The target is a phage protein from Gammaproteobacteria, or possibly one domain of it. Its sequence is: MTSILSSLKVIARPKIEPKPPIIGKRLRLIEKLDEQLAIAQAMLDGQPFEAYRDKKVTDPETGEKKVVRKRKAVRPWYFDDKEHYFFEIRVGFKAMEIDKGKTAIDVGDKTQLPVVINAIIKAVEAGELDQQIIQSKPEKPSKPKEPKKTA

The site consists mostly of loops, with a few helix and strand residues. It is rich in arginine and lysine, set among nonpolar side chains.

The starting design is an 86-residue helical minibinder: GPSEEEFRRILELLRRKARRFRREYIREEGLSPDQIEVFDEILRDVSEFRVRGLGMSFDDAKSEQNLDWFFDDVRDEAEQYFEENR

A model of the two together, with the target as the first chain:
Amino acid sequence: MTSILSSLKVIARPKIEPKPPIIGKRLRLIEKLDEQLAIAQAMLDGQPFEAYRDKKVTDPETGEKKVVRKRKAVRPWYFDDKEHYFFEIRVGFKAMEIDKGKTAIDVGDKTQLPVVINAIIKAVEAGELDQQIIQSKPEKPSKPKEPKKTA
Amino acid sequence: GPSEEEFRRILELLRRKARRFRREYIREEGLSPDQIEVFDEILRDVSEFRVRGLGMSFDDAKSEQNLDWFFDDVRDEAEQYFEENR
């Protein structure tokens, strides 16, 4: 044994557990809520809102891979009735059921949208909506369907 | 409410309107045949929810803005699924 290695802490490879699936779901929801905050702020500022996603494309002539920006259409989760605003949290394409039979948050004046959205972000970060996130996203098969049994 | 026949007609219109979007997504993402089956299932699920769950009409299905929102929903759902199931 060399004296050099004796000065190092040589260990077996530690077992590192993967993050719980809920952590990724929270982060994705927060990402969407940040977009909603930006849309709401753009509306309050009287400015247009534009959003993009990065996309890897391959040049058909050279085969070279590039990252380009593609426009994405972000639907506001807020809506109003005669300038009285409401907000619905969406998980995927469906509205989150915050409590039984309740999907909407009463916002009031549109200037309160950023306050409400920021509060929701903090609640998601704290794990307060984990069960609602799980209940709102029906589980899909993790692999392609097995051979069909239907006609 | 709308008849089952009316729902089917609206769903067929959405499927036709989504042909270019579907083709481009498959090409750009390089989806395998198995992944295409999953993508088509997602496309169907989002379509069904919008038509039967939210009551999307023929006029809604022709609206450029509603179609863009629909495509974005499908894209987001597919992206999340494929990321989670790599």

All structures and effects on binding described here are computed estimates, not measurements. Each candidate is compared with its parent sequence, the best design up to that point.

Binder Asp72, on helix 4, forms a salt bridge with target Arg53 and rests against target Ala73. Compared with the starting design, does D72R improve predicted binding?

No, predicted binding declines sharply. The candidate has no reliable pose, but a long, positive side chain probably fits poorly beside target Arg53.

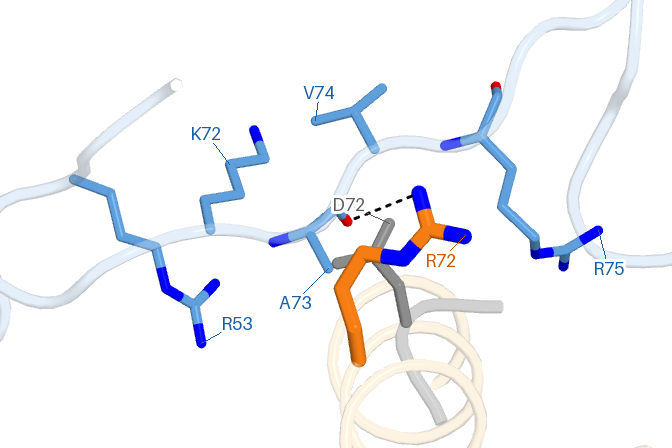
D72R is shown near target Arg53 and Ala73, with the old side chain in gray, the new one in orange and target residues in blue. Only one of the repeated predictions is pictured each time, with dashes for its possible hydrogen bonds; only those that persist from model to model count as bonds in the text.

One turn along helix 4, binder Asp76 pairs with target Lys32. Is predicted binding lower or higher after D76V?

Lower. The binder cannot be placed with confidence. Valine cannot form a salt bridge and is not especially suited to helices, and either could contribute.

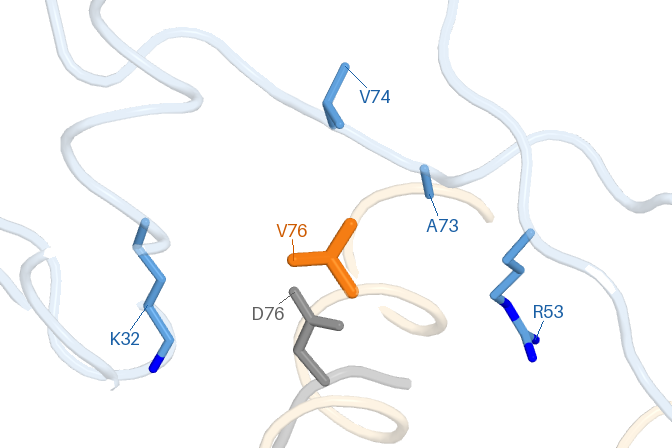
D76V is shown with target Lys32, Arg53, Ala73 and Val74.

Binder Leu54, on helix 2, has no consistent contact with the target. Is L54D predicted to be beneficial, detrimental or neutral?

Beneficial, by a wide margin. Asp54 forms salt bridges with target Arg75 and Arg90, which likely outweigh its proximity to the negative target Glu88. The pose shifts, bringing binder Arg50 against target Arg75 and taking binder Asp73 off target Phe93. This candidate becomes the parent sequence.

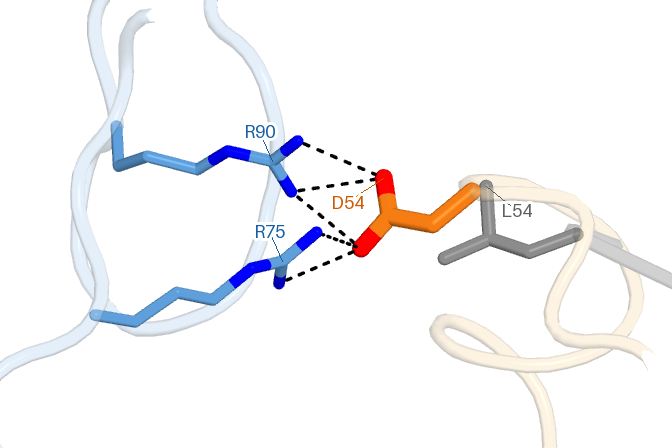
L54D is shown with target Arg75 and Arg90.

The mutation D72N replaces the binder aspartate that pairs with target Arg53 and touches target Ala73. Is this candidate expected to bind worse than the parent sequence?

No, it is predicted to bind better. Asn72 still touches target Ala73, and it hydrogen bonds to both that residue's backbone and target Arg53. An amide can donate as well as accept hydrogen bonds, which may be worth more here than a negative charge. The parent sequence now carries L54D+D72N.

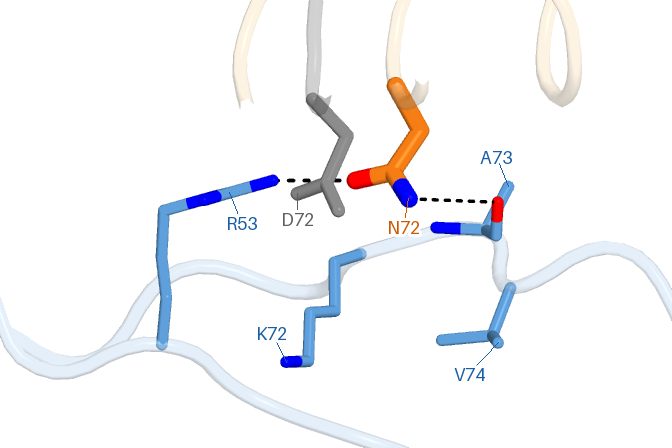
D72N is shown with target Arg53, Lys72, Ala73 and Val74.

Binder Gln80, on helix 4, lies against target Arg28. Does Q80W improve predicted binding over the parent sequence?

No, it brings a large predicted decline. Trp80 reaches target Lys25, Arg28, Val91, Ile133 and Lys137, but the binder shifts. Although binder Arg44 now meets target Pro144, binder Asn72 loses its hydrogen bond to target Arg53, and binder Arg50 no longer packs against target Arg75. Making room for the large ring seems to cost more than its contacts return.

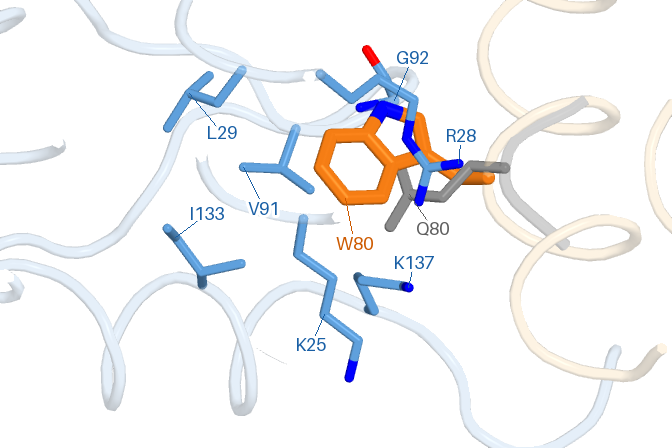
Q80W is shown with target Lys25, Arg28, Val91, Ile133 and Lys137, with the old binder laid onto the new pose.

Binder Asn72 hydrogen bonds to target Arg53 and the backbone of target Ala73. Is modelled binding lower or higher after N72T?

Lower. Thr72 keeps the interactions with target Ala73 but not the bond to Arg53, which also loses a salt bridge with binder Asp76. New contacts from binder Asp73 to target Phe93 and from binder Tyr81 to target Lys143 do not compensate. Threonine may be too short to serve both of asparagine's partners.

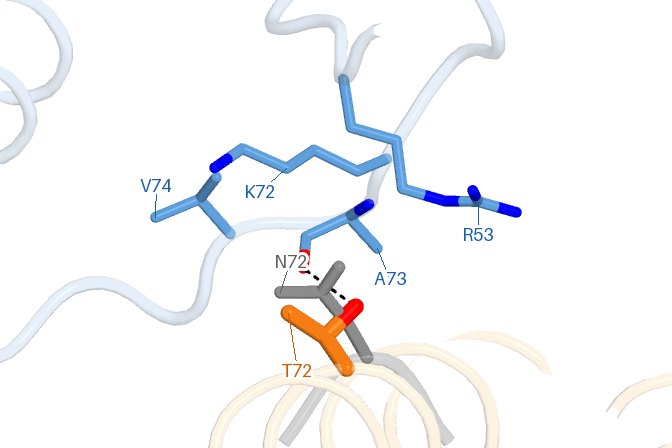
N72T is shown with target Arg53, Lys72, Ala73 and Val74.

Binder Gln35, on helix 2, has no regular partner on the target. Which label fits the predicted effect of Q35E: beneficial, detrimental or neutral?

Neutral. Glu35 only grazes target Pro147, and the salt bridge from binder Glu84 to target Arg28 disappears without evident cost. Position 35 appears peripheral, and the mutation is not kept.

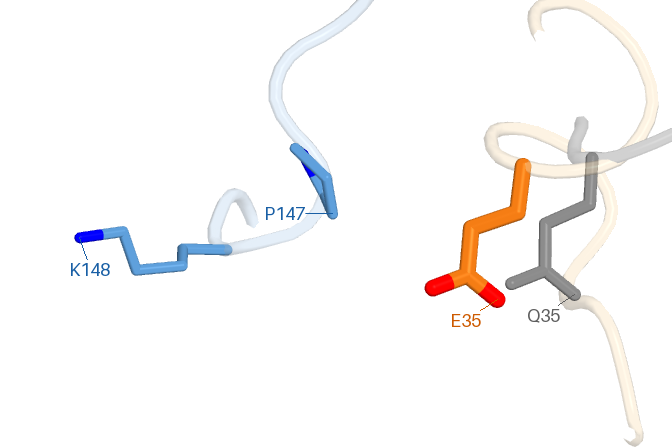
Q35E is shown with target Pro147 and Lys148.

On helix 1, binder Glu28 forms a salt bridge with target Lys55. Is the E28R candidate predicted to bind worse than the parent sequence?

Yes, worse. Arg28 lies against target Lys55 and brings its positive charge near target Lys70. The pose moves, and binder Asn72 loses its hydrogen bond to target Arg53. Exchanging attraction for repulsion is the likely cause.

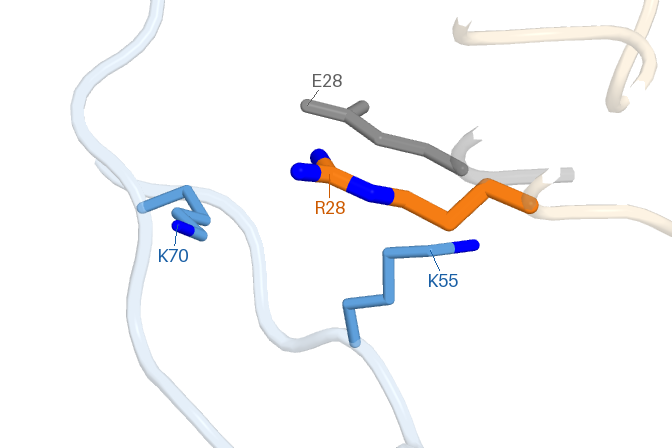
E28R is shown with target Lys55 and Lys70.

Binder Glu77, on helix 4, sits against target Phe93. Does E77D give better predicted binding than the parent sequence?

No, predicted binding falls steeply. Asp77 only brushes target Gly92 and Phe93. The charge is unchanged, so glutamate's extra methylene probably matters for reaching the ring. Binder Glu84 also loses its bridge to target Arg28, but that happens without penalty in Q35E.

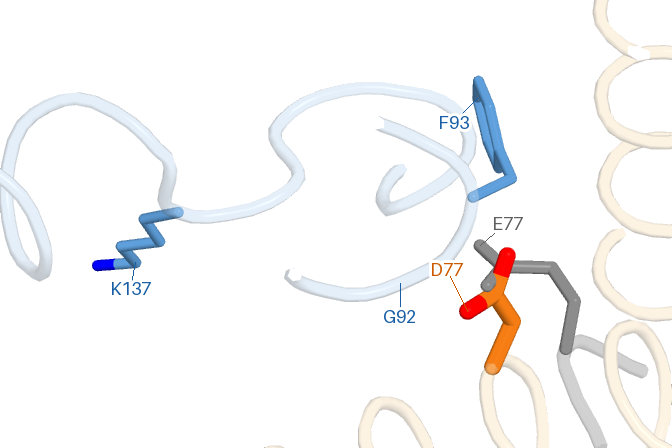
E77D is shown with target Gly92, Phe93 and Lys137.

The mutation E28F puts an aromatic ring in place of the binder glutamate that pairs with target Lys55. Is computed binding lower or higher?

Much lower. The binder shifts, and Phe28 settles against target Val57. That nonpolar contact seems a poor substitute for the salt bridge. Together with E28R, this suggests that the position favors a negative charge.

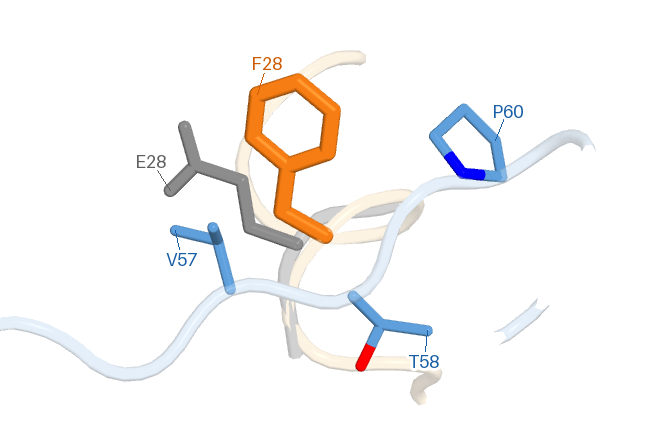
E28F is shown with target Val57, Thr58 and Pro60, with the old binder laid onto the new pose.

Binder Asn72 links target Arg53 and Ala73 through hydrogen bonds. Is the expected effect of N72F beneficial, detrimental or neutral?

Strongly detrimental. No dependable pose emerges, so the new contacts are unknown. Phenylalanine's side chain can make neither hydrogen bond and, like arginine, may be too large for this spot.

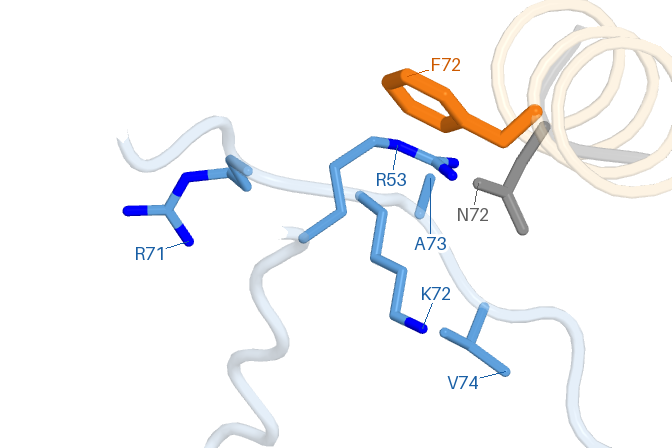
N72F is shown near target Arg53 and Ala73, with the candidate laid onto the parent sequence's pose.

Binder Glu37, on helix 2, makes only glancing contact with target Pro144. Is E37D predicted to bind worse than the parent sequence?

No, the two are comparable. Asp37 has no lasting target contact, but there is presumably little to lose. The same shortening that is costly at position 77 is tolerated here, and the parent sequence stays unchanged.

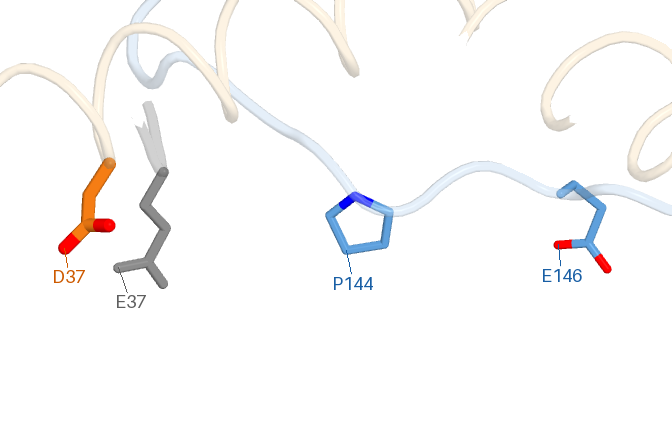
E37D is shown with target Pro144 and Glu146.

Binder Phe49, on helix 2, packs against target Phe93 and Lys94. Does F49Y improve on the parent sequence's predicted binding?

Yes, predicted binding improves. Tyr49 keeps both contacts and adds a hydrogen bond to the backbone of target Ala95. The added hydroxyl probably explains the gain, anchoring a ring that is already well placed. The parent sequence becomes F49Y+L54D+D72N.

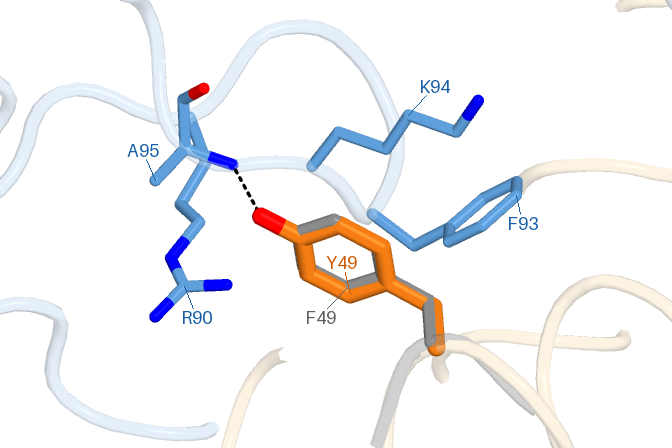
F49Y is shown with target Arg90, Phe93, Lys94 and Ala95.

Binder Tyr49 now touches target Phe93 and Lys94 and bonds to the backbone of target Ala95. Is predicted binding lower or higher after Y49L?

Far lower. Leu49 still touches target Phe93 and Lys94, but the hydrogen bond is gone, as is the bridge from binder Glu84 to target Arg28. Phenylalanine also lacks that hydrogen bond yet trails tyrosine by less, so the broad aromatic face likely matters too.

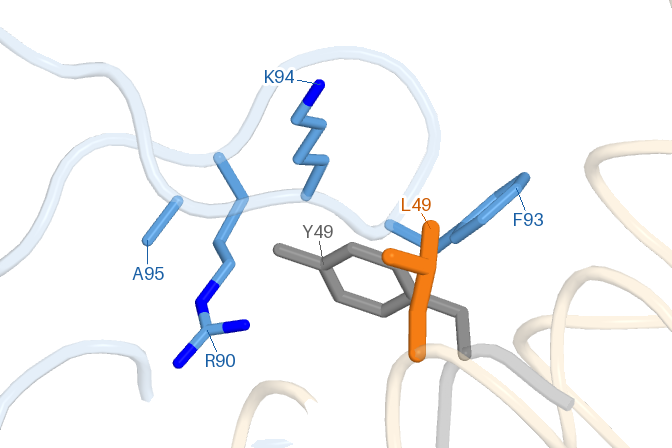
Y49L is shown with target Arg90, Phe93, Lys94 and Ala95.

Binder Trp69, on helix 4, lies across target Ala73, Arg75 and Pro76. Is W69D computed to be beneficial, detrimental or neutral?

Detrimental, and heavily so. The binder's placement becomes uncertain. Even with target Arg75 nearby, a small acid apparently cannot replace the packing surface of a large ring.

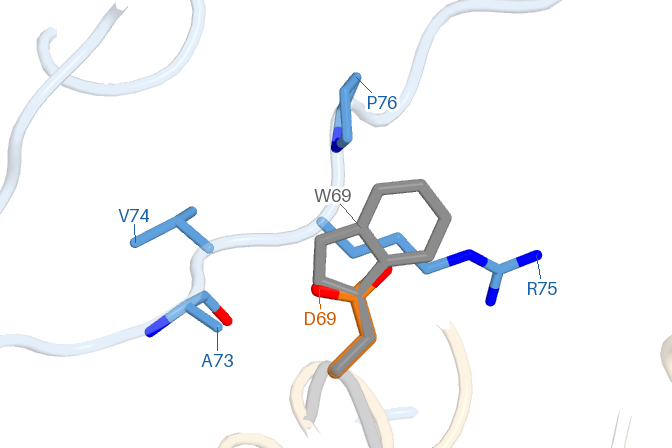
W69D is shown with target Ala73, Val74, Arg75 and Pro76, with the candidate laid onto the parent sequence's pose.

The mutation W69F puts a smaller ring where binder Trp69 meets target Ala73, Arg75 and Pro76. Is this candidate's predicted binding worse than that of the parent sequence?

No, they are about equal. Phe69 touches the same residues and also target Val74. Either aromatic side chain seems able to cover this loop, and the parent sequence keeps Trp69.

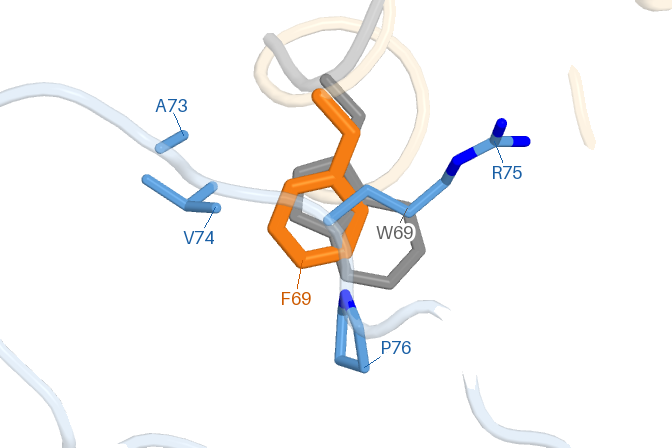
W69F is shown with target Ala73, Val74, Arg75 and Pro76.

Binder Glu41, on helix 2, touches target Ser142 and hydrogen bonds to its backbone. Does E41L improve modelled binding over the parent sequence?

No, modelled binding is on a par. Leu41 rests against target Pro141 and Pro144, while binder Asp45 takes up hydrogen bonding to target Ser142. The gains and losses plausibly cancel, and the mutation is not carried forward.

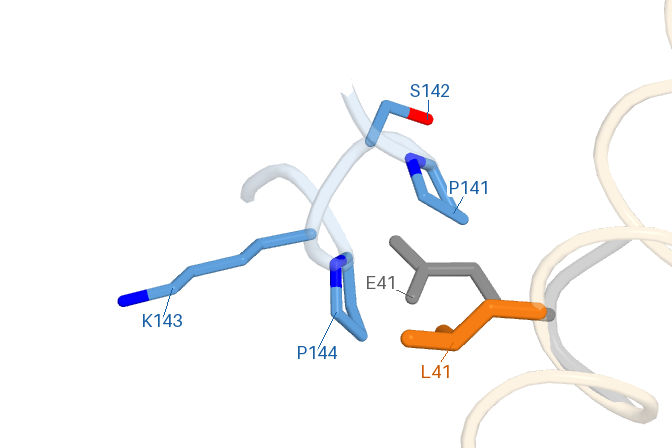
E41L is shown with target Pro141, Ser142, Lys143 and Pro144.

The best design overall is F49Y+L54D+D72N, which has a confidently modelled interface and is predicted to bind far better than the start. Its sequence is: GPSEEEFRRILELLRRKARRFRREYIREEGLSPDQIEVFDEILRDVSEYRVRGDGMSFDDAKSEQNLDWFFNDVRDEAEQYFEENR

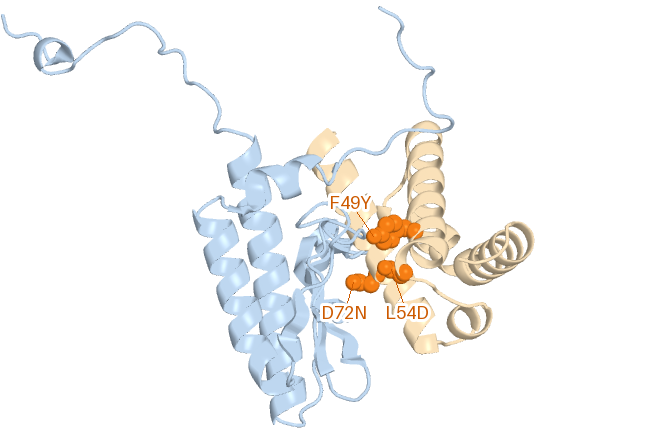
The whole final complex is shown with the target in pale blue, the binder in pale orange and the side chains that differ from the start as orange spheres.

For this target, the predictions favor acidic side chains placed where they can reach particular basic ones. Binder Asp54 pairs with target Arg75 and Arg90, binder Asp76 with target Lys32 and Arg53, and binder Glu28 with target Lys55. Negative charge alone is not enough: it adds nothing at peripheral position 35, and position 72 does best with a neutral asparagine that hydrogen bonds to both target Arg53 and the backbone of target Ala73.

They also favor close packing on the target's loops. Binder position 49 prefers an aromatic ring against target Phe93 and Lys94, with tyrosine the best of those tried. Position 69 accepts tryptophan or phenylalanine over target Ala73 to Pro76, and position 77 appears to need glutamate's length to lie against target Phe93. Binder positions 35, 37 and 41 tolerate the mutations tried. The predictions argue against positive charge or a phenyl ring at binder positions 28 and 72, valine at 76, tryptophan at 80, a shorter acid at 77, and loss of the aromatic ring at 49 or 69.